# Recognition of an Ipomoea kirola-like protein by a minibinder

The starting design was a 77-residue minibinder modelled against a kirola-like protein from Ipomoea, possibly a single domain of it.

Target sequence: MGLKGKLLRQIEISFHGDVFHEIYRDRPHHVPSMCPIVVGVEGQWGTVGSIIIWKFTHDGETKTASEVIESIDDEKKMMKFRVIGGDDVLEYYKSFIITYQVDTNSDGNFVSWSIEYEKLKEEIPEPLTYLELLLNITKDIDNHHAKLLNP

Starting binder: MKVKTRPAEDDDYNYLIIDIDLDEGEELEAKLENNGKETLVKTKDFKLIYRGEAILSIQYDDKGKYRVSIITKKEKQ

Modelled complex:
């Protein structure tokens, strides 16, 4: 099998997608107060080309990821991040691109996460645990907002 | 083209694996419908749209071989 792949998972949230997009675009440094597994957020955000640094807990250890914001589409409520540094990811993957898109419609509010990757070696597993990390962060953000609306 | 479907699992996940081997000059276009939405699978520009509890995965090479997987996390105790 080849070294390139893409993972996709959609998850429902209880609040408007504009708010989810605003958090990642404008105030990601608020995420640690919503999500315990995110320890800190540093660097720059809000514009294409910004480098954002996430500090988080993964596999019982504190790790970092440095990501360049490659695109922002406010109409689609979409952002694309490329991992350019930090712990672990670039030891296993030649490329690692994370995208979210949020859709708010009459059926609800839905976040779609994807990871596009190229492995360094065939035996390296698909990055399922990194996708789960993104889903768990999303659930924590959603739980935070649900407490504000419906204690 | 040749298509093979098989189940698989590891300690954490269940997999439904669809291996696709295109002949020279063939292009893959498939529709997957879930919760009223379609997922269009193309040879080089895969767009997967899925509403559900499963992770959708595609792995591929430059030789027309594709693996589409539907992956669910085990709820084990």
């Amino acid at each position: 099998m080849g070294l390139k792949g893409k993972l996709l998972r959609q998850i429902e949230i209880s609040f408007h997608g504009d708010v989810f997009h605003e958090i990642y675009r404008d105030r990601p440094h608020h995420v640690p107060s919503m999500c315990p597994i995110v320890v800190g957020v540093e660097g720059q955000w809000g514009t294409v080309g910004s480098i954002i640094i996430w500090k988080f807990t993964h596999d019982g250890e504190t790790k970092t990821a440095s990501e360049v914001i490659e695109s922002i589409d406010d109409e689609k409520k979409m952002m694309k991040f490329r991992v350019i540094g930090g712990d672990d990811v670039l030891e296993y993957y030649k490329s690692f691109i994370i995208t979210y898109q949020v859709d708010t419609n009459s059926d609800g509010n839905f976040v779609s996460w994807s990871i596009e990757y190229e492995k360094l070696k065939e035996e390296i597993p698909e990055p399922l645990t990194y996708l789960e990390l993104l889903l768990n962060i999303t659930k924590d953000i959603d739980n935070h907002h649900a407490k504000l609306l419906n204690p | 083209m040749k298509v093979k479907t098989r189940p698989a699992e590891d300690d954490d996940y269940n997999y439904l694996i669809i291996d696709i081997d295109l002949d020279e000059g063939e292009e893959l276009e498939a529709k997957l419908e879930n919760n009223g939405k379609e997922t269009l699978v193309k040879t080089k520009d895969f767009k997967l749209i899925y509403r559900g509890e499963a992770i959708l995965s595609i792995q591929y090479d430059d030789k027309g071989k594709y693996r589409v997987s539907i992956i669910t996390k085990k709820e084990k105790q």

The binder's sixth strand paired with a target strand, with backbone hydrogen bonds joining Leu56, Ile58 and Tyr60 to target Leu8, Lys6 and Lys4. Alongside, binder Tyr13, Ile55, Ile71 and Lys73 met the target helix bearing Leu128, Leu131 and Glu132.

All structures and outcomes here were computed, and none was confirmed by experiment. Each variant was made from, and compared with, the best design so far, called the template. Residues belong to the binder unless marked as the target's.

## p.Tyr15Ile, p.Arg67Tyr and p.Lys73His

Tyr15 grazed target Leu128, Arg67 rested on target Met1, and Lys73 formed a salt bridge with target Glu132. Per the model, replacing all three probably impaired recognition severely. No reliable pose emerged. Histidine, shorter and mostly neutral, may have forfeited the salt bridge, but no mutation was isolated.

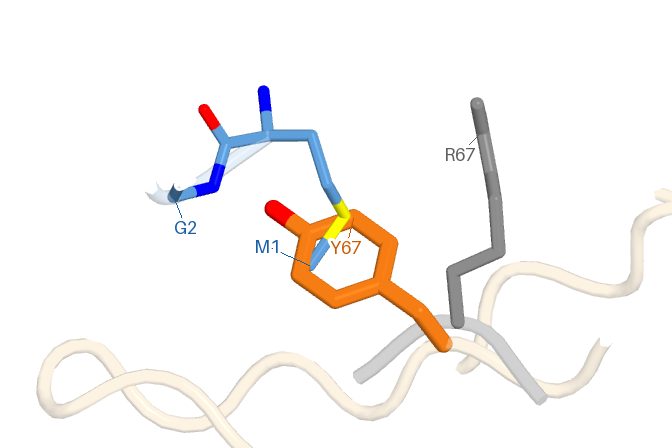
p.Arg67Tyr, overlaid on the template's pose, near target Met1 and Gly2 (old side chain gray, new orange, target blue). Each close-up shows one of several predicted models, with close polar atoms joined by dashes; the discussion ignores those that don't recur across predictions.

## p.Leu56Phe

Leu56 bonded to target Leu8 through its backbone. With phenylalanine, predicted binding moved in neither direction. The bond persisted, as might be expected when only main-chain atoms take part.

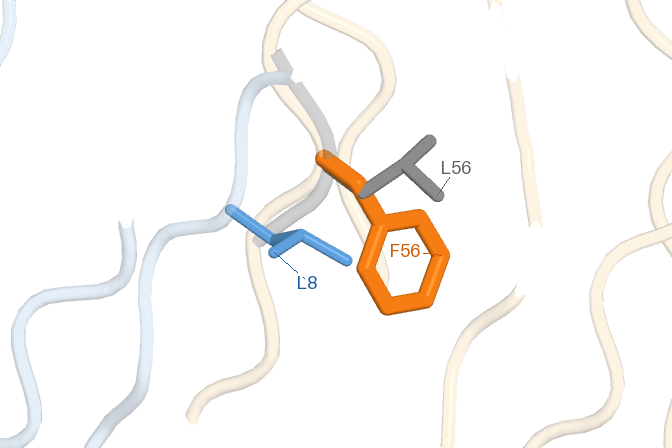
p.Leu56Phe beside target Leu8.

## p.Phe46Asp and p.Ser57Ala

Phe46 brushed target Lys6, and Ser57 hydrogen-bonded to target Glu126. The variant's modelled grip loosened. Asp46 made no lasting contact, and Ala57 only skimmed target Lys6, Leu7 and Glu126. Glu53 also released target Arg9, and Tyr60 left target Gly5. Losing the serine hydroxyl may have mattered, though aspartate is also a poor strand former.

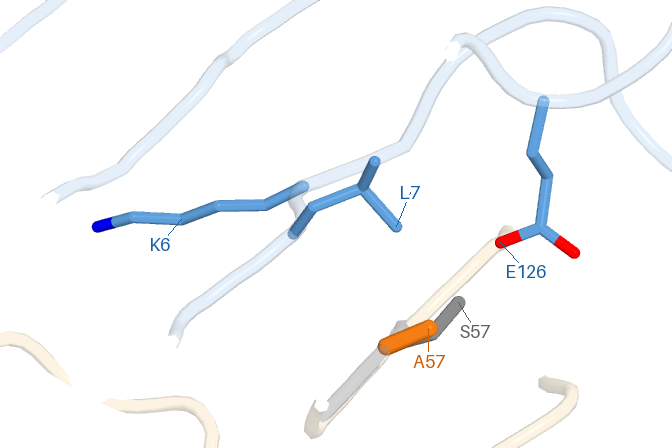
p.Ser57Ala among target Lys6, Leu7 and Glu126.

## p.Tyr13Gly

Tyr13 lay against target Leu128 and Glu132, hydrogen-bonding to the latter. The glycine variant was predicted to underperform the template by a wide margin. It could not be placed with confidence, probably because glycine removed the ring covering the helix and made the binder's strand more flexible.

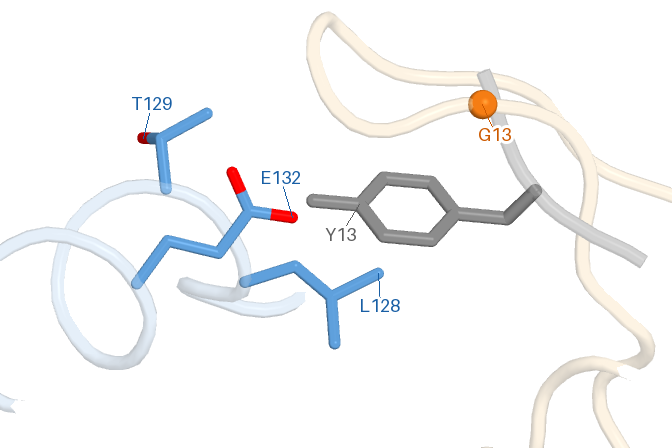
p.Tyr13Gly, overlaid on the template's pose, near target Leu128, Thr129 and Glu132.

## p.Arg6Tyr, p.Arg51Glu and p.Glu53Pro

Arg6 had no stable partner, Arg51 touched target Gln10 and paired with target Asp107, and Glu53's backbone bonded to target Arg9. According to the model, these mutations probably enhanced recognition, and the variant became the template. Tyr6 and Glu51 made no lasting contact, and Pro53 only grazed target Arg9, so the contacts did not explain the gain. Proline may have stiffened the loop.

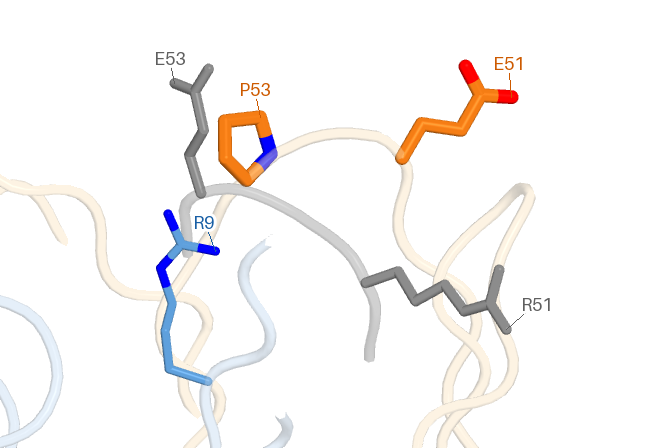
p.Arg51Glu and p.Glu53Pro near target Arg9, with the old binder overlaid on the new pose.

## p.Pro53Asp

Pro53 lightly touched target Arg9. With aspartate, computed binding held level. The contact stayed marginal despite the complementary charge, and the result suggested that proline's rigidity was dispensable.

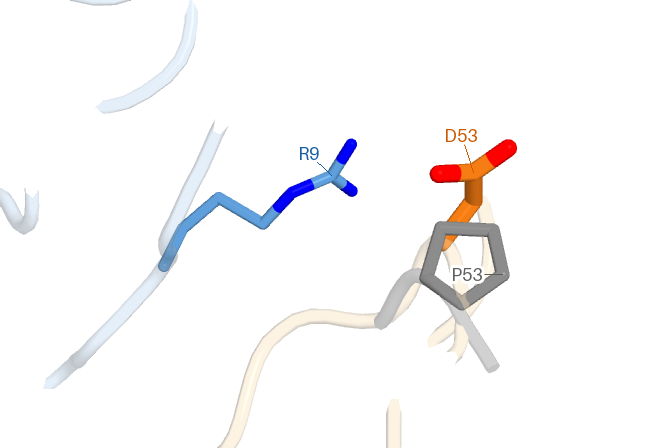
p.Pro53Asp beside target Arg9.

## p.Tyr13Met, p.Ala54Glu and p.Leu56Trp

Tyr13 covered target Leu128 and Glu132, Ala54 skimmed target Leu8 and Arg9, and Leu56 paired with target Leu8. The predicted grip slackened. Glu54 and Trp56 kept the earlier contacts, but Met13 disengaged and Lys73 stopped leaning on target Glu132. Loss of the aromatic ring at position 13 was the likeliest cause.

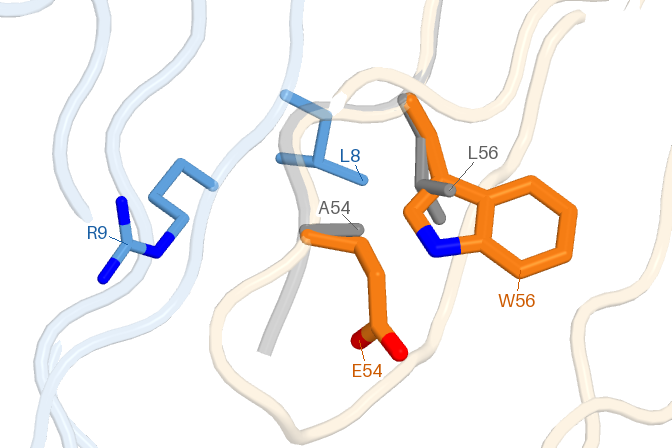
p.Leu56Trp and p.Ala54Glu beside target Leu8 and Arg9.

## p.Lys37Ile and p.Val41Gln

Lys37 and Val41, in the fourth strand, had no steady hold on the target. The variant roughly matched the template in predicted binding. Neither new residue engaged. Elsewhere, Leu32 reached target Leu8 and Asn35 bonded to target Gln10, perhaps offsetting a hydrogen bond lost between Gln59 and target Lys119.

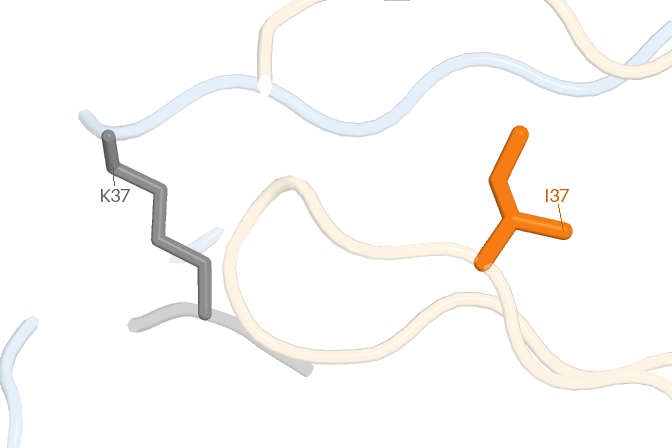
p.Lys37Ile, with the old binder overlaid on the new pose and no target residue close enough to draw.

## p.Ala54Glu

Ala54 sat in a loop, just touching target Leu8 and Arg9. Per the model, glutamate alone probably left recognition intact. Its contacts remained faint, making it an unlikely cause of the earlier triple variant's decline.

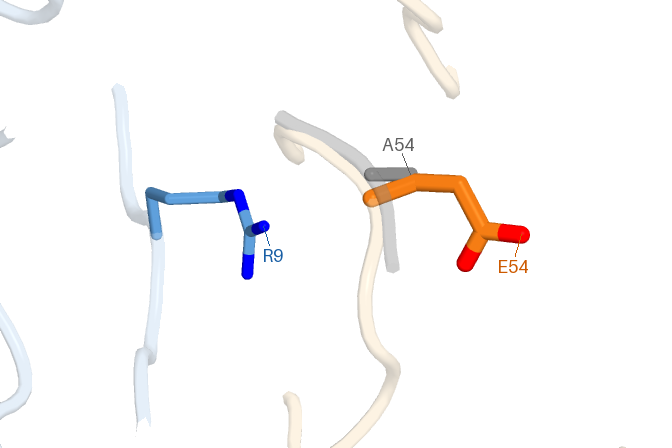
p.Ala54Glu beside target Arg9.

## p.Ile55Trp

Ile55 nestled between strand and helix, against target Leu7, Arg9, Leu128 and Leu131. With tryptophan, the modelled grip loosened. The indole reached target Glu132 and Leu135 but left target Leu7. Gly52 gained a backbone bond to target Arg9, while Tyr13 stopped resting on target Glu132. The larger ring probably disturbed a site suited to a compact side chain.

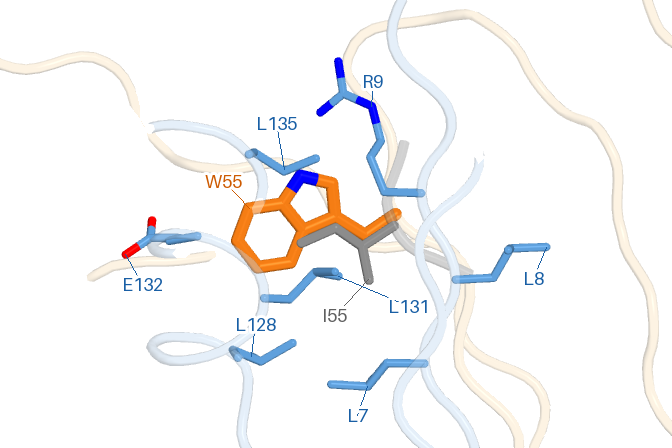
p.Ile55Trp among target Leu7, Arg9, Leu128, Leu131, Glu132 and Leu135.

## p.Tyr13Glu, p.Ile55Tyr and p.Asp61Gln

Tyr13 and Ile55 both met the target helix, while Asp61 brushed target Met1 and Gly2. In the prediction, this set fell far below the template. No dependable pose was found. Glu13 may have repelled target Glu132 while Tyr55 crowded its site, although the effects could not be separated.

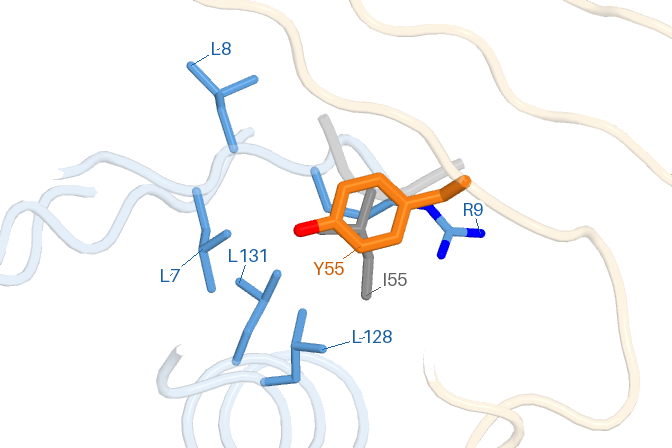
p.Ile55Tyr among target Leu7, Leu8, Arg9, Leu128 and Leu131.

## p.Tyr13Trp, p.Val41Met and p.Ile58Glu

Tyr13 engaged target Leu128 and Glu132, Val41 lacked a partner, and Ile58 both paired with and leaned on target Lys6. The model indicated that recognition was probably preserved. Trp13 still covered the helix without the hydrogen bond, Met41 stayed unengaged, and Glu58 kept only the backbone bond. Asn34 met target Gln10 as Gln59 released target Lys119. Another aromatic ring apparently sufficed at position 13.

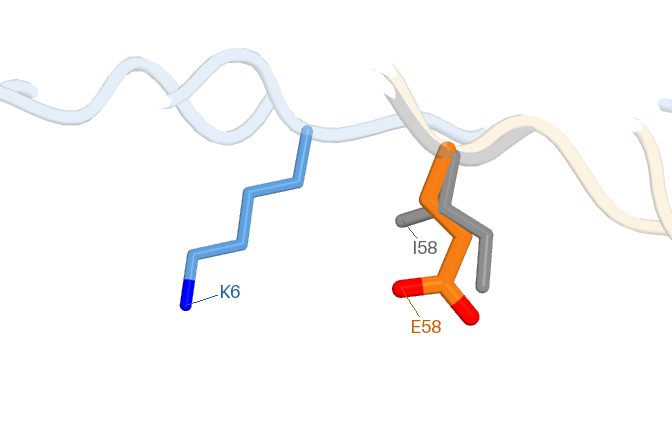
p.Ile58Glu beside target Lys6.

## p.Thr5Val and p.Asp11Lys

Neither Thr5 nor Asp11 consistently touched the target. Predicted binding moved upward, and both mutations entered the template. The new residues also stayed clear, although Asn34 settled against target Leu8. Valine's preference for strands or the more positive charge might have helped indirectly, but no direct contact explained the gain.

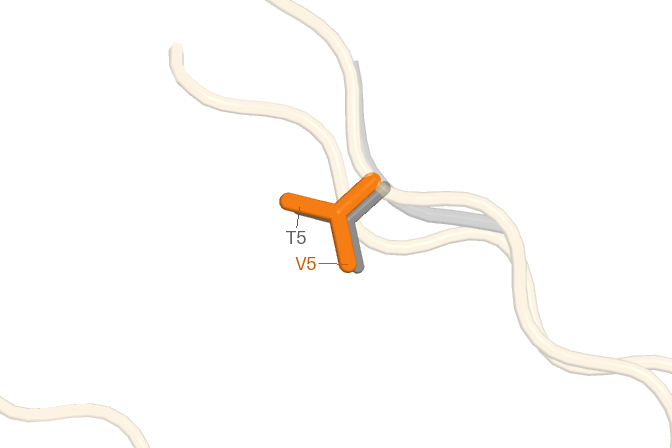
p.Thr5Val, with no target residue close enough to draw.

## p.Tyr15Arg

Tyr15 now rested on target Leu128. With arginine, the computed grip tightened, and the mutation was carried forward. Arg15 formed a salt bridge with target Glu126, plausibly because its long, positive side chain could reach that loop carboxylate. Contacts elsewhere shifted too: Leu32 met target Leu8 and Arg9, and Asn35 bonded to target Asn105, while Asn34 left target Leu8 and Gln10, and Ile55 left target Leu7.

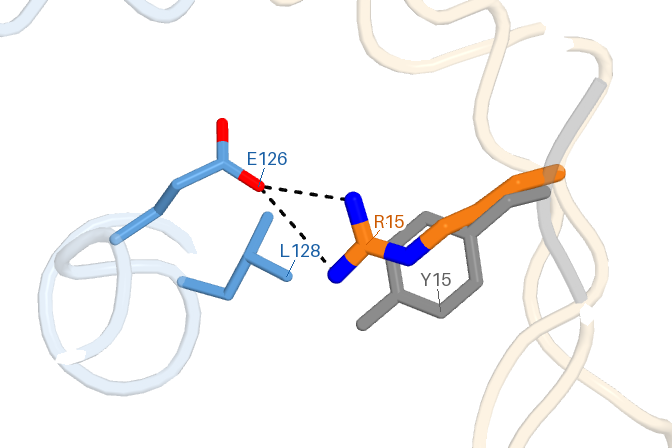
p.Tyr15Arg beside target Glu126 and Leu128.

## p.Tyr13Phe

Tyr13 lay on target Leu128 and hydrogen-bonded to target Glu132. The phenylalanine variant was predicted to be on a par with the template. Its ring stayed on target Leu128, though the hydrogen bond vanished and Gln59 slipped off target Glu126. The ring therefore seemed more important than the hydroxyl.

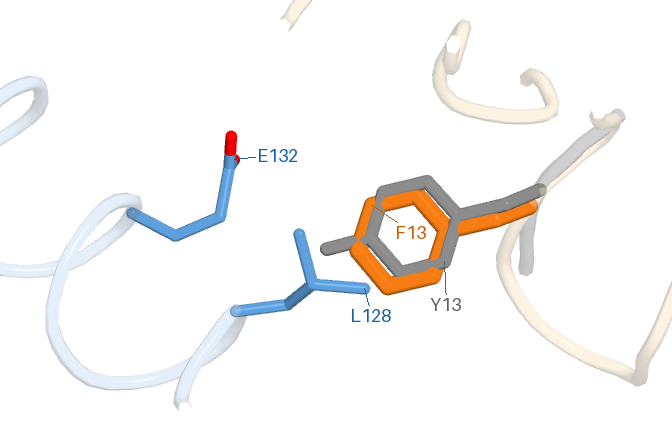
p.Tyr13Phe beside target Leu128 and Glu132.

## p.Ile58Val and p.Tyr60Met

Ile58 and Tyr60 paired with target Lys6 and Lys4, and the tyrosine also covered target Lys4 and Gly5. Per the model, the mutations probably left recognition intact. The backbone bonds survived, whereas the ring contacts and Arg15's salt bridge disappeared. That bridge alone may thus not have explained arginine's benefit.

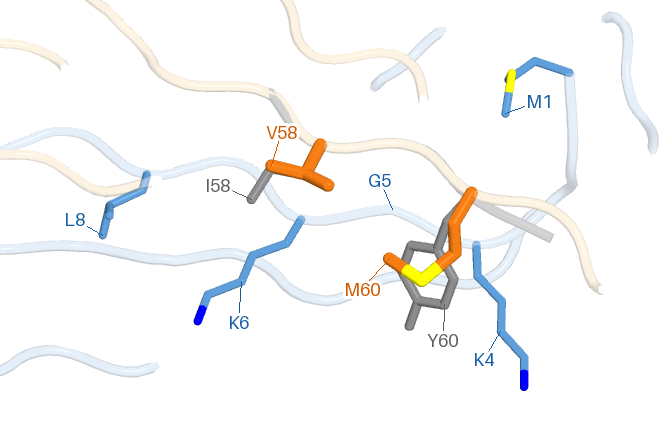
p.Tyr60Met and p.Ile58Val along target Met1, Lys4, Gly5, Lys6 and Leu8.

## p.Lys65Phe

Lys65 had no persistent target contact. With phenylalanine, expected binding showed no clear shift. The ring reached target Met1, but this terminal residue was perhaps too mobile to offer much.

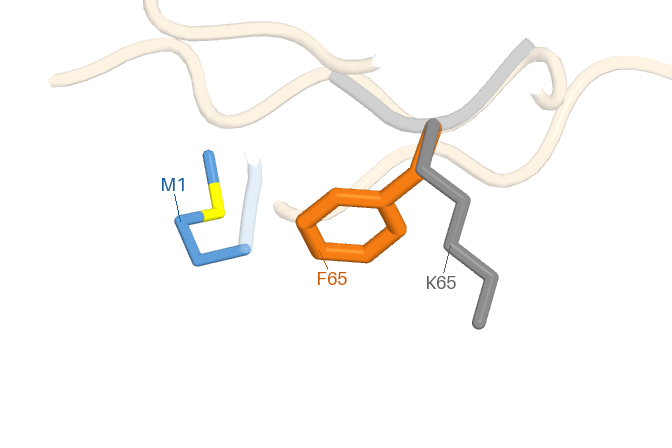
p.Lys65Phe beside target Met1.

## p.Tyr60Ile

Tyr60 lay over target Lys4 and Gly5 and paired with the former's backbone. With isoleucine, the predicted grip neither tightened nor loosened. The ring contacts were lost, the backbone bond held, and Asp61 settled on target Met1. Strand pairing appeared to be this position's main contribution.

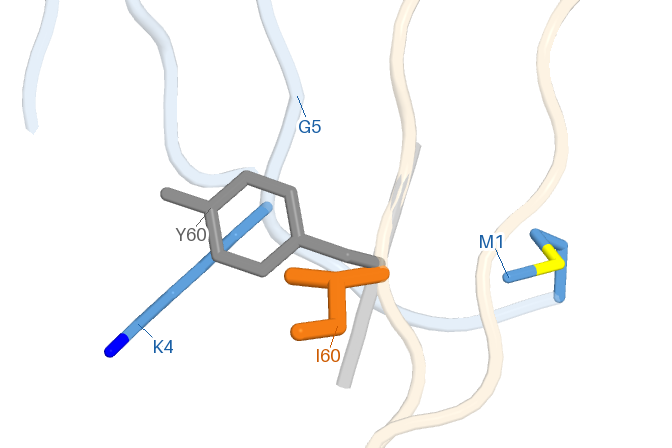
p.Tyr60Ile near target Met1, Lys4 and Gly5.

## The resulting design and the target's preferences

The best design combined p.Thr5Val, p.Arg6Tyr, p.Asp11Lys, p.Tyr15Arg, p.Arg51Glu and p.Glu53Pro. Its predicted binding was far better than the starting design's, and its interface was modelled with confidence.

Final binder: MKVKVYPAEDKDYNRLIIDIDLDEGEELEAKLENNGKETLVKTKDFKLIYEGPAILSIQYDDKGKYRVSIITKKEKQ

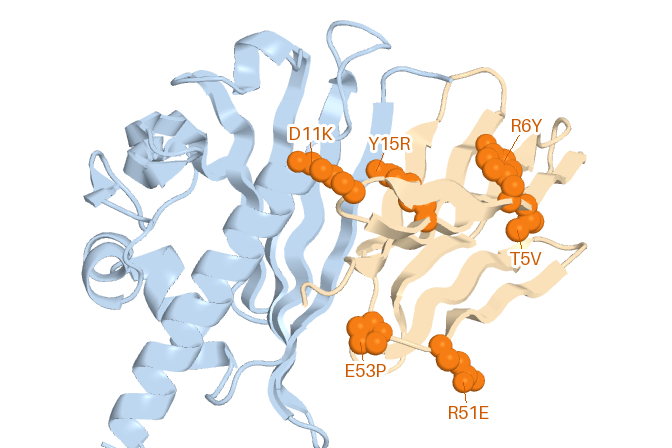
The final complex, with the target pale blue, the binder pale orange and the changed side chains as orange spheres.

The predictions favored a binder strand paired through positions 56, 58 and 60 with target Leu8, Lys6 and Lys4, and those positions tolerated varied side chains. The target helix was more selective, favoring an aromatic ring at position 13 over target Leu128 and a compact hydrophobic residue, isoleucine, at 55. Near target Glu126, arginine was preferred to tyrosine at 15. Ser57 and Lys73 offered polar partners to target Glu126 and Glu132 and seemed worth keeping, although neither was mutated alone. Other gains came from grouped mutations with little direct contact and remained unexplained.

The changes to avoid, on these predictions, were removing the ring at 13, placing a bulky aromatic at 55 and, less certainly, depriving the target's glutamates of Ser57 or Lys73.